# Mutating a nanobody against a TonB-like protein

A single tryptophan sits in a loop at this binding site, alongside an alanine- and leucine-rich helix and a largely hydrophobic strand. The target is a TonB-like protein from Rhodospirillaceae, and the binder is a nanobody. Every structure and binding outcome here is a computational prediction, and none comes from an assay.

Target sequence: MDTNQQGTVLVRALVGTDGRPRDVRIWETSGFRLLDTAAEAAVRGWTFEPAYWNGRHTEAWVQVPVHFVLR

Starting nanobody: QVQLQESGGGLVQAGDSLRLSCAASGRISSTLVMGWFRQAPGKEREFVAGILPAVGATHYADFVKGRFTISRDNVKNTVYLQMNSLKPEDTAVYYCAAMTPLFGDSGLEEAGYWGQGTQVTVSS

Predicted complex (target, then binder):
Amino acid sequence: MDTNQQGTVLVRALVGTDGRPRDVRIWETSGFRLLDTAAEAAVRGWTFEPAYWNGRHTEAWVQVPVHFVLR
Amino acid sequence: QVQLQESGGGLVQAGDSLRLSCAASGRISSTLVMGWFRQAPGKEREFVAGILPAVGATHYADFVKGRFTISRDNVKNTVYLQMNSLKPEDTAVYYCAAMTPLFGDSGLEEAGYWGQGTQVTVSS
Repeated sequence: MDTNQQGTVLVRALVGTDGRPRDVRIWETSGFRLLDTAAEAAVRGWTFEPAYWNGRHTEAWVQVPVHFVLR
Repeated sequence: QVQLQESGGGLVQAGDSLRLSCAASGRISSTLVMGWFRQAPGKEREFVAGILPAVGATHYADFVKGRFTISRDNVKNTVYLQMNSLKPEDTAVYYCAAMTPLFGDSGLEEAGYWGQGTQVTVSS
């Protein structure tokens, strides 16, 4: 008796010049607040590759799809 | 990677309370989502309640709001489901479940885990 449960959260993060997120927003909800909260927390803990423009690091938004699967 | 052990089920009368426990062991991350599902005979498994133990955020299915409370003890890596005002309709096997977030399409990591279940029977 196998039940697949899943949800996807689209998270957008404003990545600073040091690679750390300065702002994190839910762009598309999974439909479940708990999964959205977990996805946001996970992305806030990441270090990203900073963007480059004119030979220097710049701030930029990135979109991170976060998946939850329960088989 | 994560093992779940449920306990606390049993046979009770309508109106009674029970507390279920789910102890987690193994590789536990701060982004682990835990929760309870239930399955009555001949029915599909359905969500009951969930928690993000590191933060304490919770979510409940509409049918149990106000009667059940999910909580955590992070020292014991244990999540609880306090079930009050039980009804015969709550009779089911209750499963603990855990999930970690997945990023990208690697497909190499298992991110969801089930316990073996504990029976709750509510007589009228």

Numbering runs sequentially along each chain, rather than following an antibody scheme. In the starting model, the binder's CDR1 and CDR2 met the target helix at Leu34, Thr37, Ala38 and Ala42. CDR3 followed the target strand from Val66 to Leu70 and reached the tryptophan, Trp46. Each step mutated the best design so far.

## Step 1: Met99Val + Thr100Leu + Phe103Ile

For this variant, predicted affinity fell relative to the starting design. In CDR3, Met99 had lain against the target's Phe68, Val69 and Leu70, Thr100 had been peripheral, and Phe103 had contacted Ala42, Trp46 and Val66. The variant could not be placed reliably. Shortening Met99 or reshaping position 103 may have cost hydrophobic contact, and the starting design stayed.

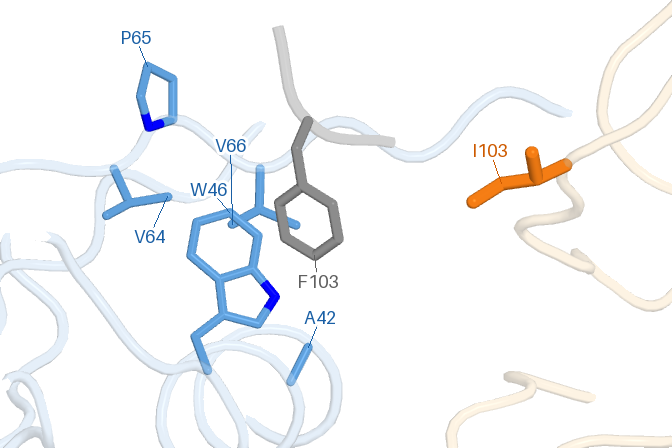
Phe103Ile overlaid on the earlier pose near the target's Ala42, Trp46 and Val66, with the old side chain gray, the new one orange and target residues blue. These views use one predicted model apiece and draw its polar contacts as dashes; the text goes by what most predictions agree on, which may be fewer bonds.

## Step 2: Leu102Ile + Gly104Arg + Tyr113Trp

In the model, these CDR3 mutations appeared to leave the binder better at binding the target. Ile102 kept leucine's backbone hydrogen bond and packing with the target's His67, but lost Val69. Arg104 found no steady partner, and Trp113, like the tyrosine, only grazed the target's Leu70. Isoleucine favors extended backbones and might suit this strand pairing, but the contacts do not explain the gain. All three were carried forward.

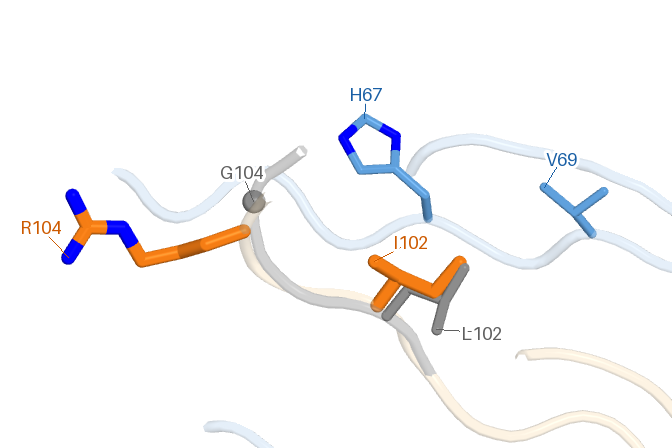
Leu102Ile and Gly104Arg with the target's His67 and Val69.

## Step 3: Ala98Gly

In silico, this variant's affinity was on par with the best design so far. Both alanine and glycine at this CDR3 position only brushed the target's Leu70, so the methyl group probably contributed little. Ala98 was retained.

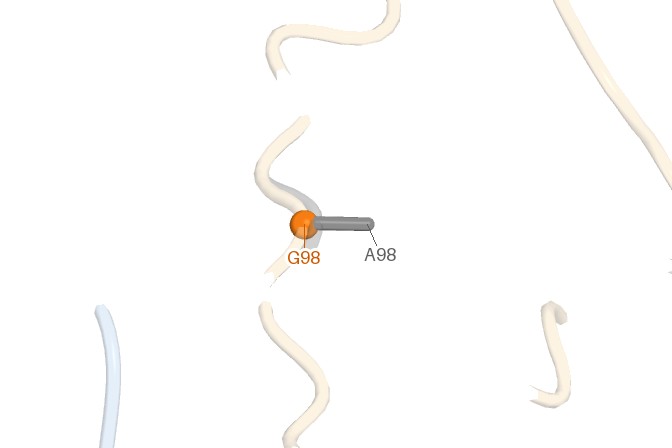
Ala98Gly, with no target residue close enough to draw.

## Step 4: Thr100Ile

The predicted binding outcome, against the best design so far, was a wash. Swapping threonine's hydroxyl for hydrocarbon left this CDR3 residue at the fringe of the target's His67 and Phe68. Elsewhere, binder Trp114 gained packing with the target's Arg71 while binder Met99 lost Val69. The mutation was not kept.

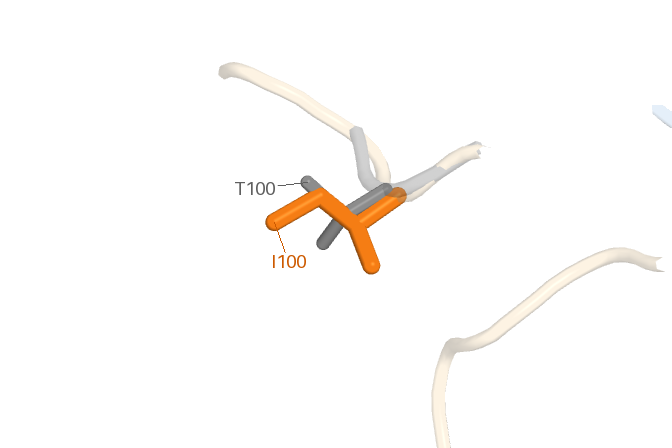
Thr100Ile, with no target residue near enough to show.

## Step 5: Leu32Asp + Ile102Leu + Trp113Tyr

Predicted affinity dropped below that of the best design so far. This set undid two mutations from step 2 and put a charge at CDR1 Leu32, which had no stable target contact. No dependable complex emerged. Leu102 and Tyr113 had both been compatible with the starting interface, so aspartate may have disturbed CDR1, though the reversions could also have contributed. The set was dropped.

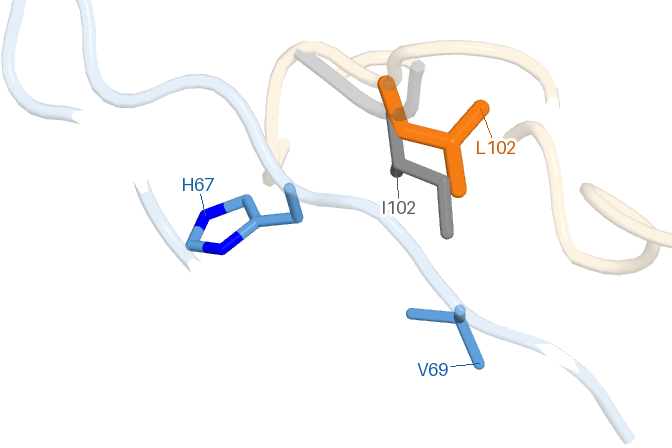
Ile102Leu beside the target's His67 and Val69.

## Step 6: Thr100Val

In the model, Thr100Val appeared to leave the binder no better or worse at binding. Valine has nearly threonine's shape without the hydroxyl, and it too only skimmed the target's His67 and Phe68. The shifts at binder Trp114 and Met99 from step 4 recurred. The hydroxyl seemed dispensable, but Thr100 stayed.

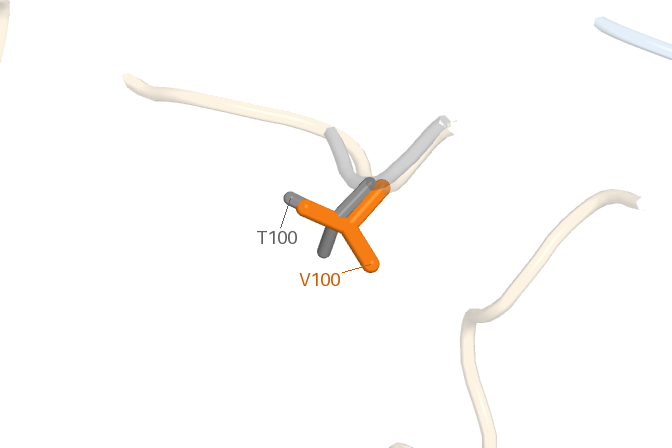
Thr100Val, with no target residue within drawing range.

## Step 7: Leu52Tyr + Phe103Leu

In silico, affinity declined sharply relative to the best design so far. CDR2 Leu52 had rested on the target helix at Thr37 and Ala38, and Phe103 had bridged Ala42, Trp46 and Val66. The variant's placement was uncertain. Tyrosine may have been too bulky against the helix, or leucine a poor fit beside Trp46. Neither was kept.

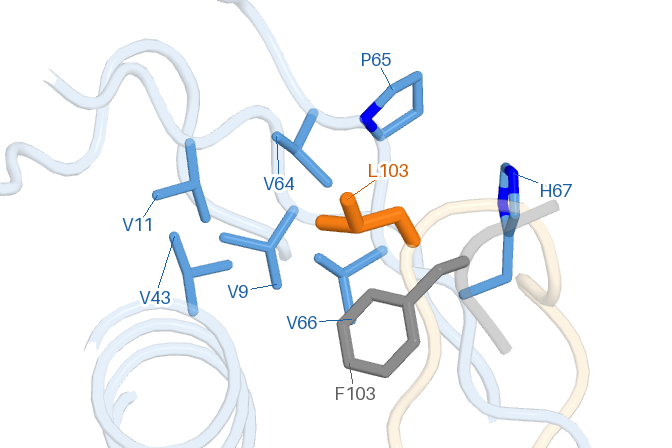
Phe103Leu overlaid on the earlier pose near the target's Val43, Val64, Pro65 and Val66.

## Step 8: Ile51Val + Gly112Trp

The computed outcome was a large loss against the best design so far. CDR2 Ile51 had been marginally in touch with the target's Leu34, as had CDR3 Gly112 with Val69 and Leu70. No convincing arrangement was found for the variant. Replacing glycine with tryptophan was the more drastic change and could have crowded the strand, but it was not tested alone. Both were discarded.

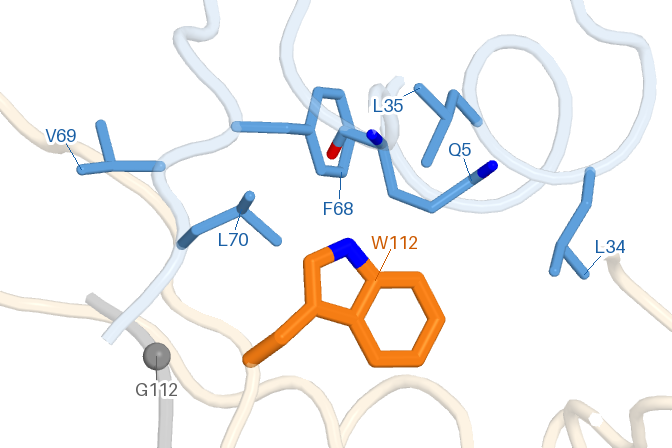
Gly112Trp with the target's Gln5, Leu34, Leu35, Phe68, Val69 and Leu70.

## Step 9: Gly50Asp + Ala97Gly

For this pair, predicted affinity fell far below the best design so far. CDR2 Gly50 had lain just by the target's Leu34, and CDR3 Ala97 had pressed against Leu70. The model no longer settled on a binding mode. A charge beside one leucine and a missing methyl beside the other could each have weakened the hydrophobic fit, and neither was retained.

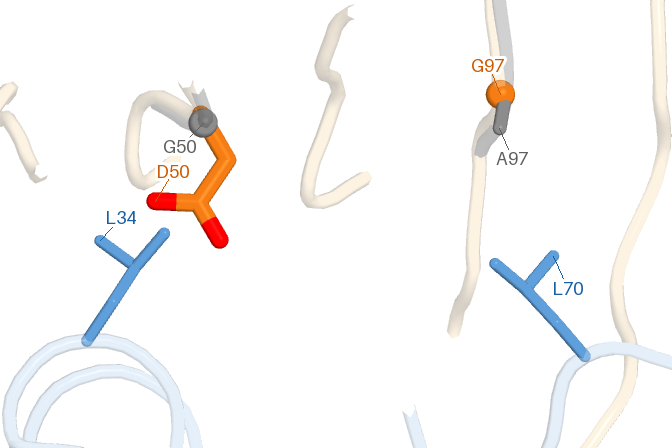
Gly50Asp and Ala97Gly overlaid on the earlier pose with the target's Leu34 and Leu70.

## Step 10: Leu52Asp + Phe103Leu + Gly112Ser

In the model, these mutations appeared to leave the binder much worse at binding. They changed the residues facing the target's Thr37 and Ala38, Trp46, and Val69 and Leu70, respectively, and no reliable complex resulted. Aspartate is costly to bury against a nonpolar patch, although Leu103 and Ser112 could equally have been responsible. The step 2 design remained.

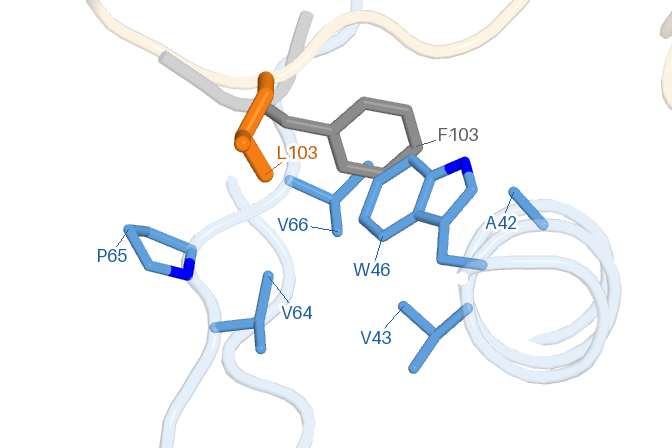
Phe103Leu near the target's Ala42, Val43, Trp46 and Val66.

## Step 11: Pro101Val + Ile102Leu

In silico, affinity declined steeply from the best design so far. Pro101 had sat against the target's Phe68, next to the backbone hydrogen bond from Ile102 to His67. The variant had no well-defined placement. Leu102 had made that same bond at the start, so losing proline's backbone restraint is a plausible cause, though an unproven one. The pair was set aside.

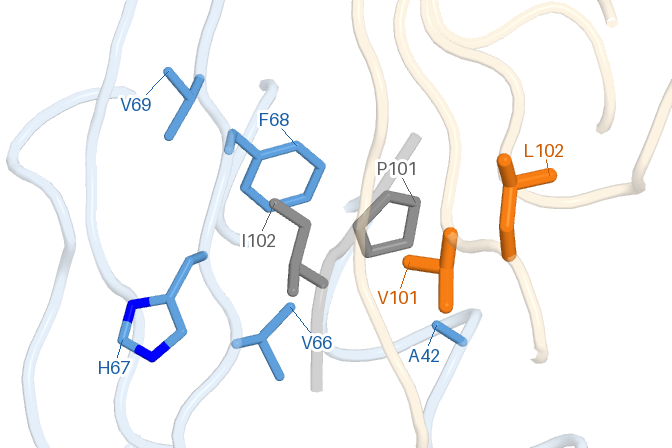
Pro101Val and Ile102Leu overlaid on the earlier pose with the target's Ala42, Val66, His67, Phe68 and Val69.

## Step 12: Gly50Tyr + Ile51Ser + Thr58Tyr

Compared with the best design so far, the predicted outcome was a loss. All three original CDR2 residues had only grazed the target's Leu34, and the variant could not be positioned with confidence. Two new rings may have been hard to accommodate, or serine may have loosened the nanobody's own packing. None was carried forward.

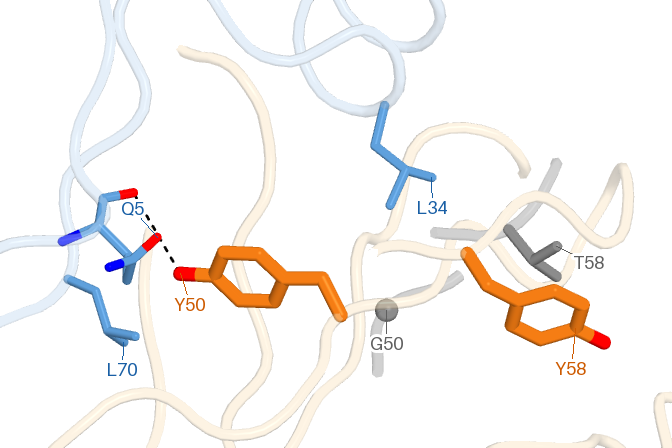
Gly50Tyr and Thr58Tyr with the target's Gln5, Leu34 and Leu70.

## Step 13: Gly50Ser + Ala98Gly + Phe103Leu

Predicted affinity fell a long way relative to the best design so far, and the binding geometry was again unresolved. Ala98Gly had been neutral alone. That points toward the serine near the target's Leu34, or the leucine replacing phenylalanine at Ala42, Trp46 and Val66, though combined effects remain possible. The set was dropped.

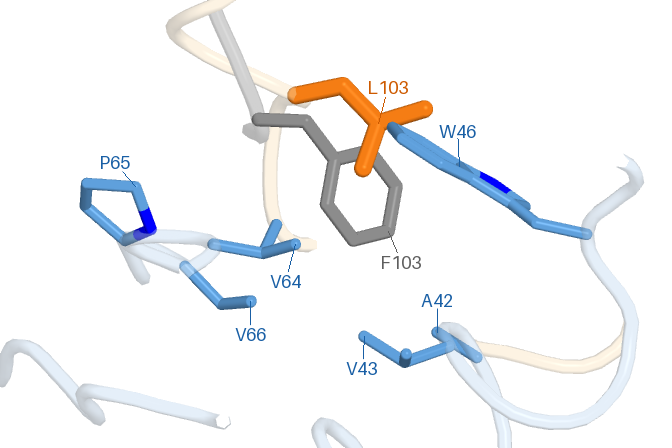
Phe103Leu overlaid on the earlier pose near the target's Ala42, Val43, Trp46 and Val66.

## Step 14: Phe103Pro

In the model, Phe103Pro appeared to leave the binder better at binding than the best design so far. Proline kept contact with the target's Trp46 while giving up Ala42 and Val66. Neighboring binder Arg104 now packed against the target's Pro65 and formed a backbone hydrogen bond with it.

Proline stacks well on aromatic rings and restricts the backbone, so it may have set CDR3 in a favorable shape. Isoleucine and leucine offer no such restraint, which fits the earlier losses, although those variants carried other mutations too. Pro103 was carried forward.

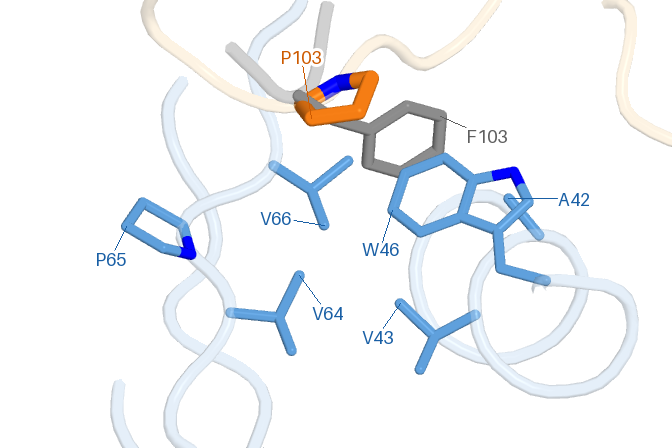
Phe103Pro with the target's Ala42, Trp46, Pro65 and Val66.

## Step 15: Leu52Ile + Ala97Arg

In silico, affinity declined relative to the best design so far. Ile52 preserved leucine's contacts with the target's Leu34, Thr37 and Ala38. Arg97 traded alanine's packing on Leu70 for hydrogen bonds to the backbone of Val69, Leu70 and Arg71. Meanwhile, binder Val33 lost the target's Leu35, and framework Phe37 lost Gln5 and Leu70. The long arginine may have wedged apart hydrophobic surfaces worth more than its new bonds. Neither mutation was kept.

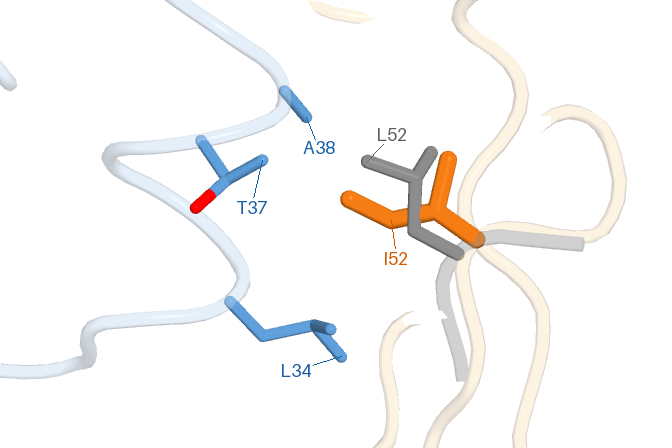
Leu52Ile with the target's Leu34, Thr37 and Ala38.

## Step 16: Gly50Glu + Trp113Met

The predicted outcome was a heavy loss against the best design so far. Gly50 and Trp113 had made only glancing contact with the target's Leu34 and Leu70, respectively, yet the variant had no trustworthy placement. Like the earlier substitutions at position 50, glutamate may simply have lacked room, though losing the ring at 113 could also have mattered. Both were discarded.

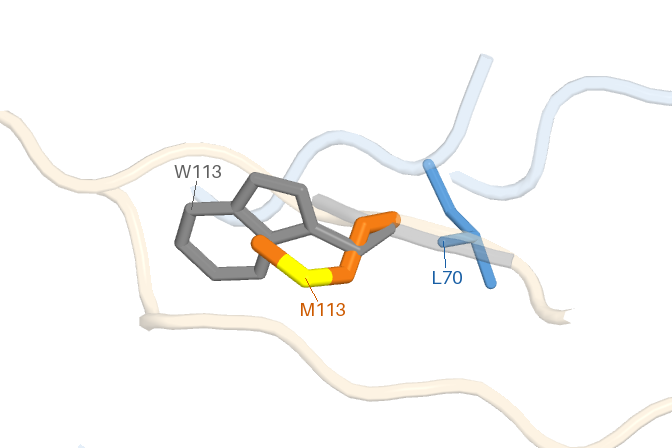
Trp113Met overlaid on the earlier pose beside the target's Leu70.

## Step 17: Thr100Arg + Ile102Gln

For this variant, predicted affinity stayed level with the best design so far. Arg100 only brushed the target's His67. Gln102 lost isoleucine's packing on His67 but kept the backbone hydrogen bond, suggesting that the main chain mattered most here. Binder Asp105 gained contact with His67, while Arg104 lost its bond and packing with the target's Pro65. The pair was not adopted.

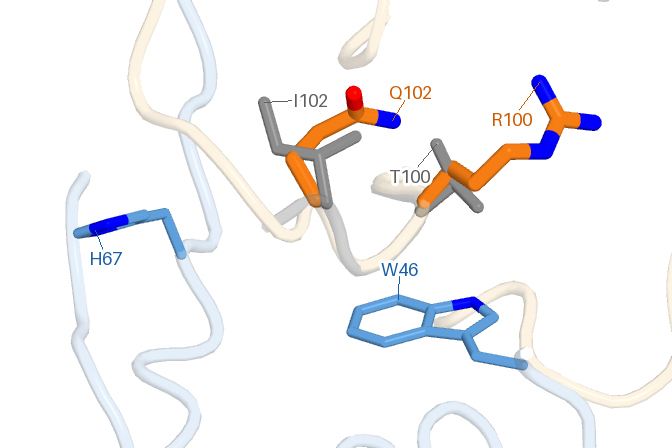
Ile102Gln and Thr100Arg with the target's Trp46 and His67.

## Step 18: Ala57Ile + Thr100Tyr

In the model, this pair appeared to leave the binder far better at binding than the best design so far. CDR2 Ala57 had hardly reached the target's Leu34, whereas Ile57 packed against Arg33, Leu34 and Thr37. Tyr100 remained at the fringe of His67 and Phe68, and binder Arg104 lost its bond and packing with the target's Pro65.

The larger hydrophobic side chain on the helix is the likelier explanation, since other substitutions at position 100 had come out level, but neither mutation was tested alone. Both were carried forward.

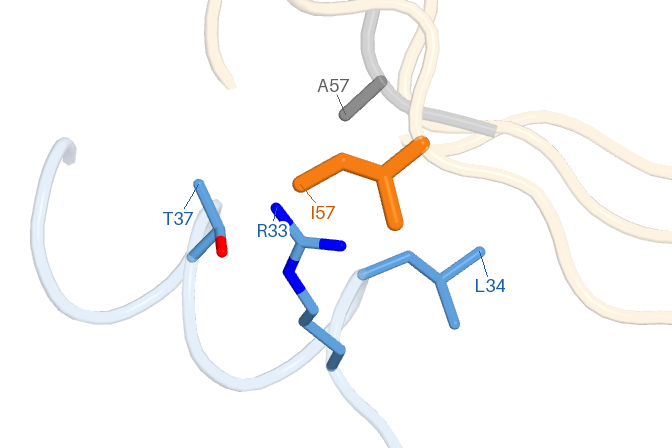
Ala57Ile with the target's Arg33, Leu34 and Thr37.

## Step 19: Leu52Pro + Arg104Pro

In silico, affinity declined drastically relative to the best design so far. Leu52 had covered the target's Thr37 and Ala38, while Arg104 had only skimmed His67. No credible complex was obtained. Proline lacks a backbone NH and could have distorted either loop, as well as shortening the reach of position 52. The pair was dropped.

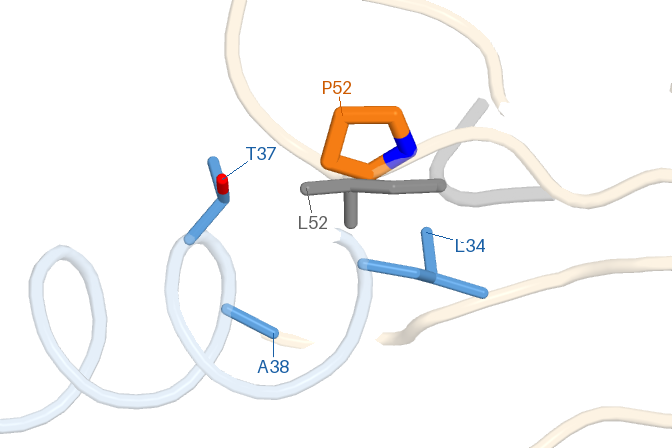
Leu52Pro with the target's Leu34, Thr37 and Ala38.

## The final design

The best design overall came from step 18 and carried Ala57Ile + Thr100Tyr + Leu102Ile + Phe103Pro + Gly104Arg + Tyr113Trp. It was predicted to bind far better than the starting nanobody, with a confidently modelled interface.

Final sequence: QVQLQESGGGLVQAGDSLRLSCAASGRISSTLVMGWFRQAPGKEREFVAGILPAVGITHYADFVKGRFTISRDNVKNTVYLQMNSLKPEDTAVYYCAAMYPIPRDSGLEEAGWWGQGTQVTVSS

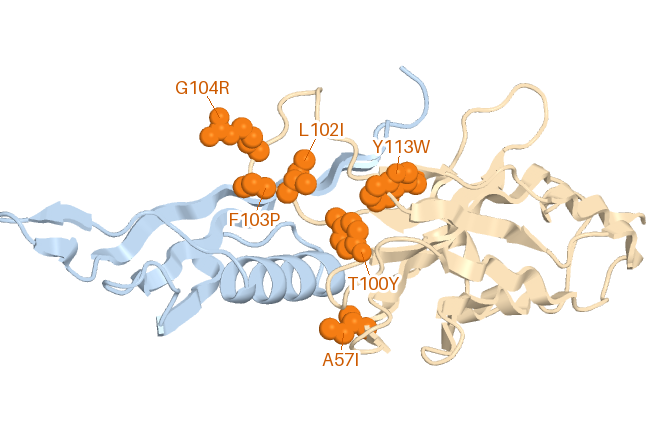
The final complex, with the target pale blue, the binder pale orange and side chains that differ from the start as orange spheres.

## What this target wants from a binder

The predictions favored hydrophobic coverage of both helix and strand. On the target helix, binder Leu52 and Ile57 covered the stretch from Arg33 to Ala38, supported by Thr31 and Val33. The target's Leu70 was enclosed by small Ala97, flexible Met99 and the framework aromatics Phe37 and Trp114.

Along the strand, they favored a CDR3 with Pro101 against the target's Phe68, a backbone hydrogen bond from position 102 to His67, and Pro103 against Trp46. Binder Asp105 added a salt bridge to the target's Arg71. Positions 100 and 102 accepted varied side chains.

The predictions disfavored replacing binder Gly50, Gly112, Ala97 or Pro101, putting aromatic, acidic or proline residues at 52, and using leucine or isoleucine at 103. Those warnings all came from combined mutations, so each is provisional. They also suggested avoiding new hydrogen bonds that come at the expense of packing around the target's Leu70.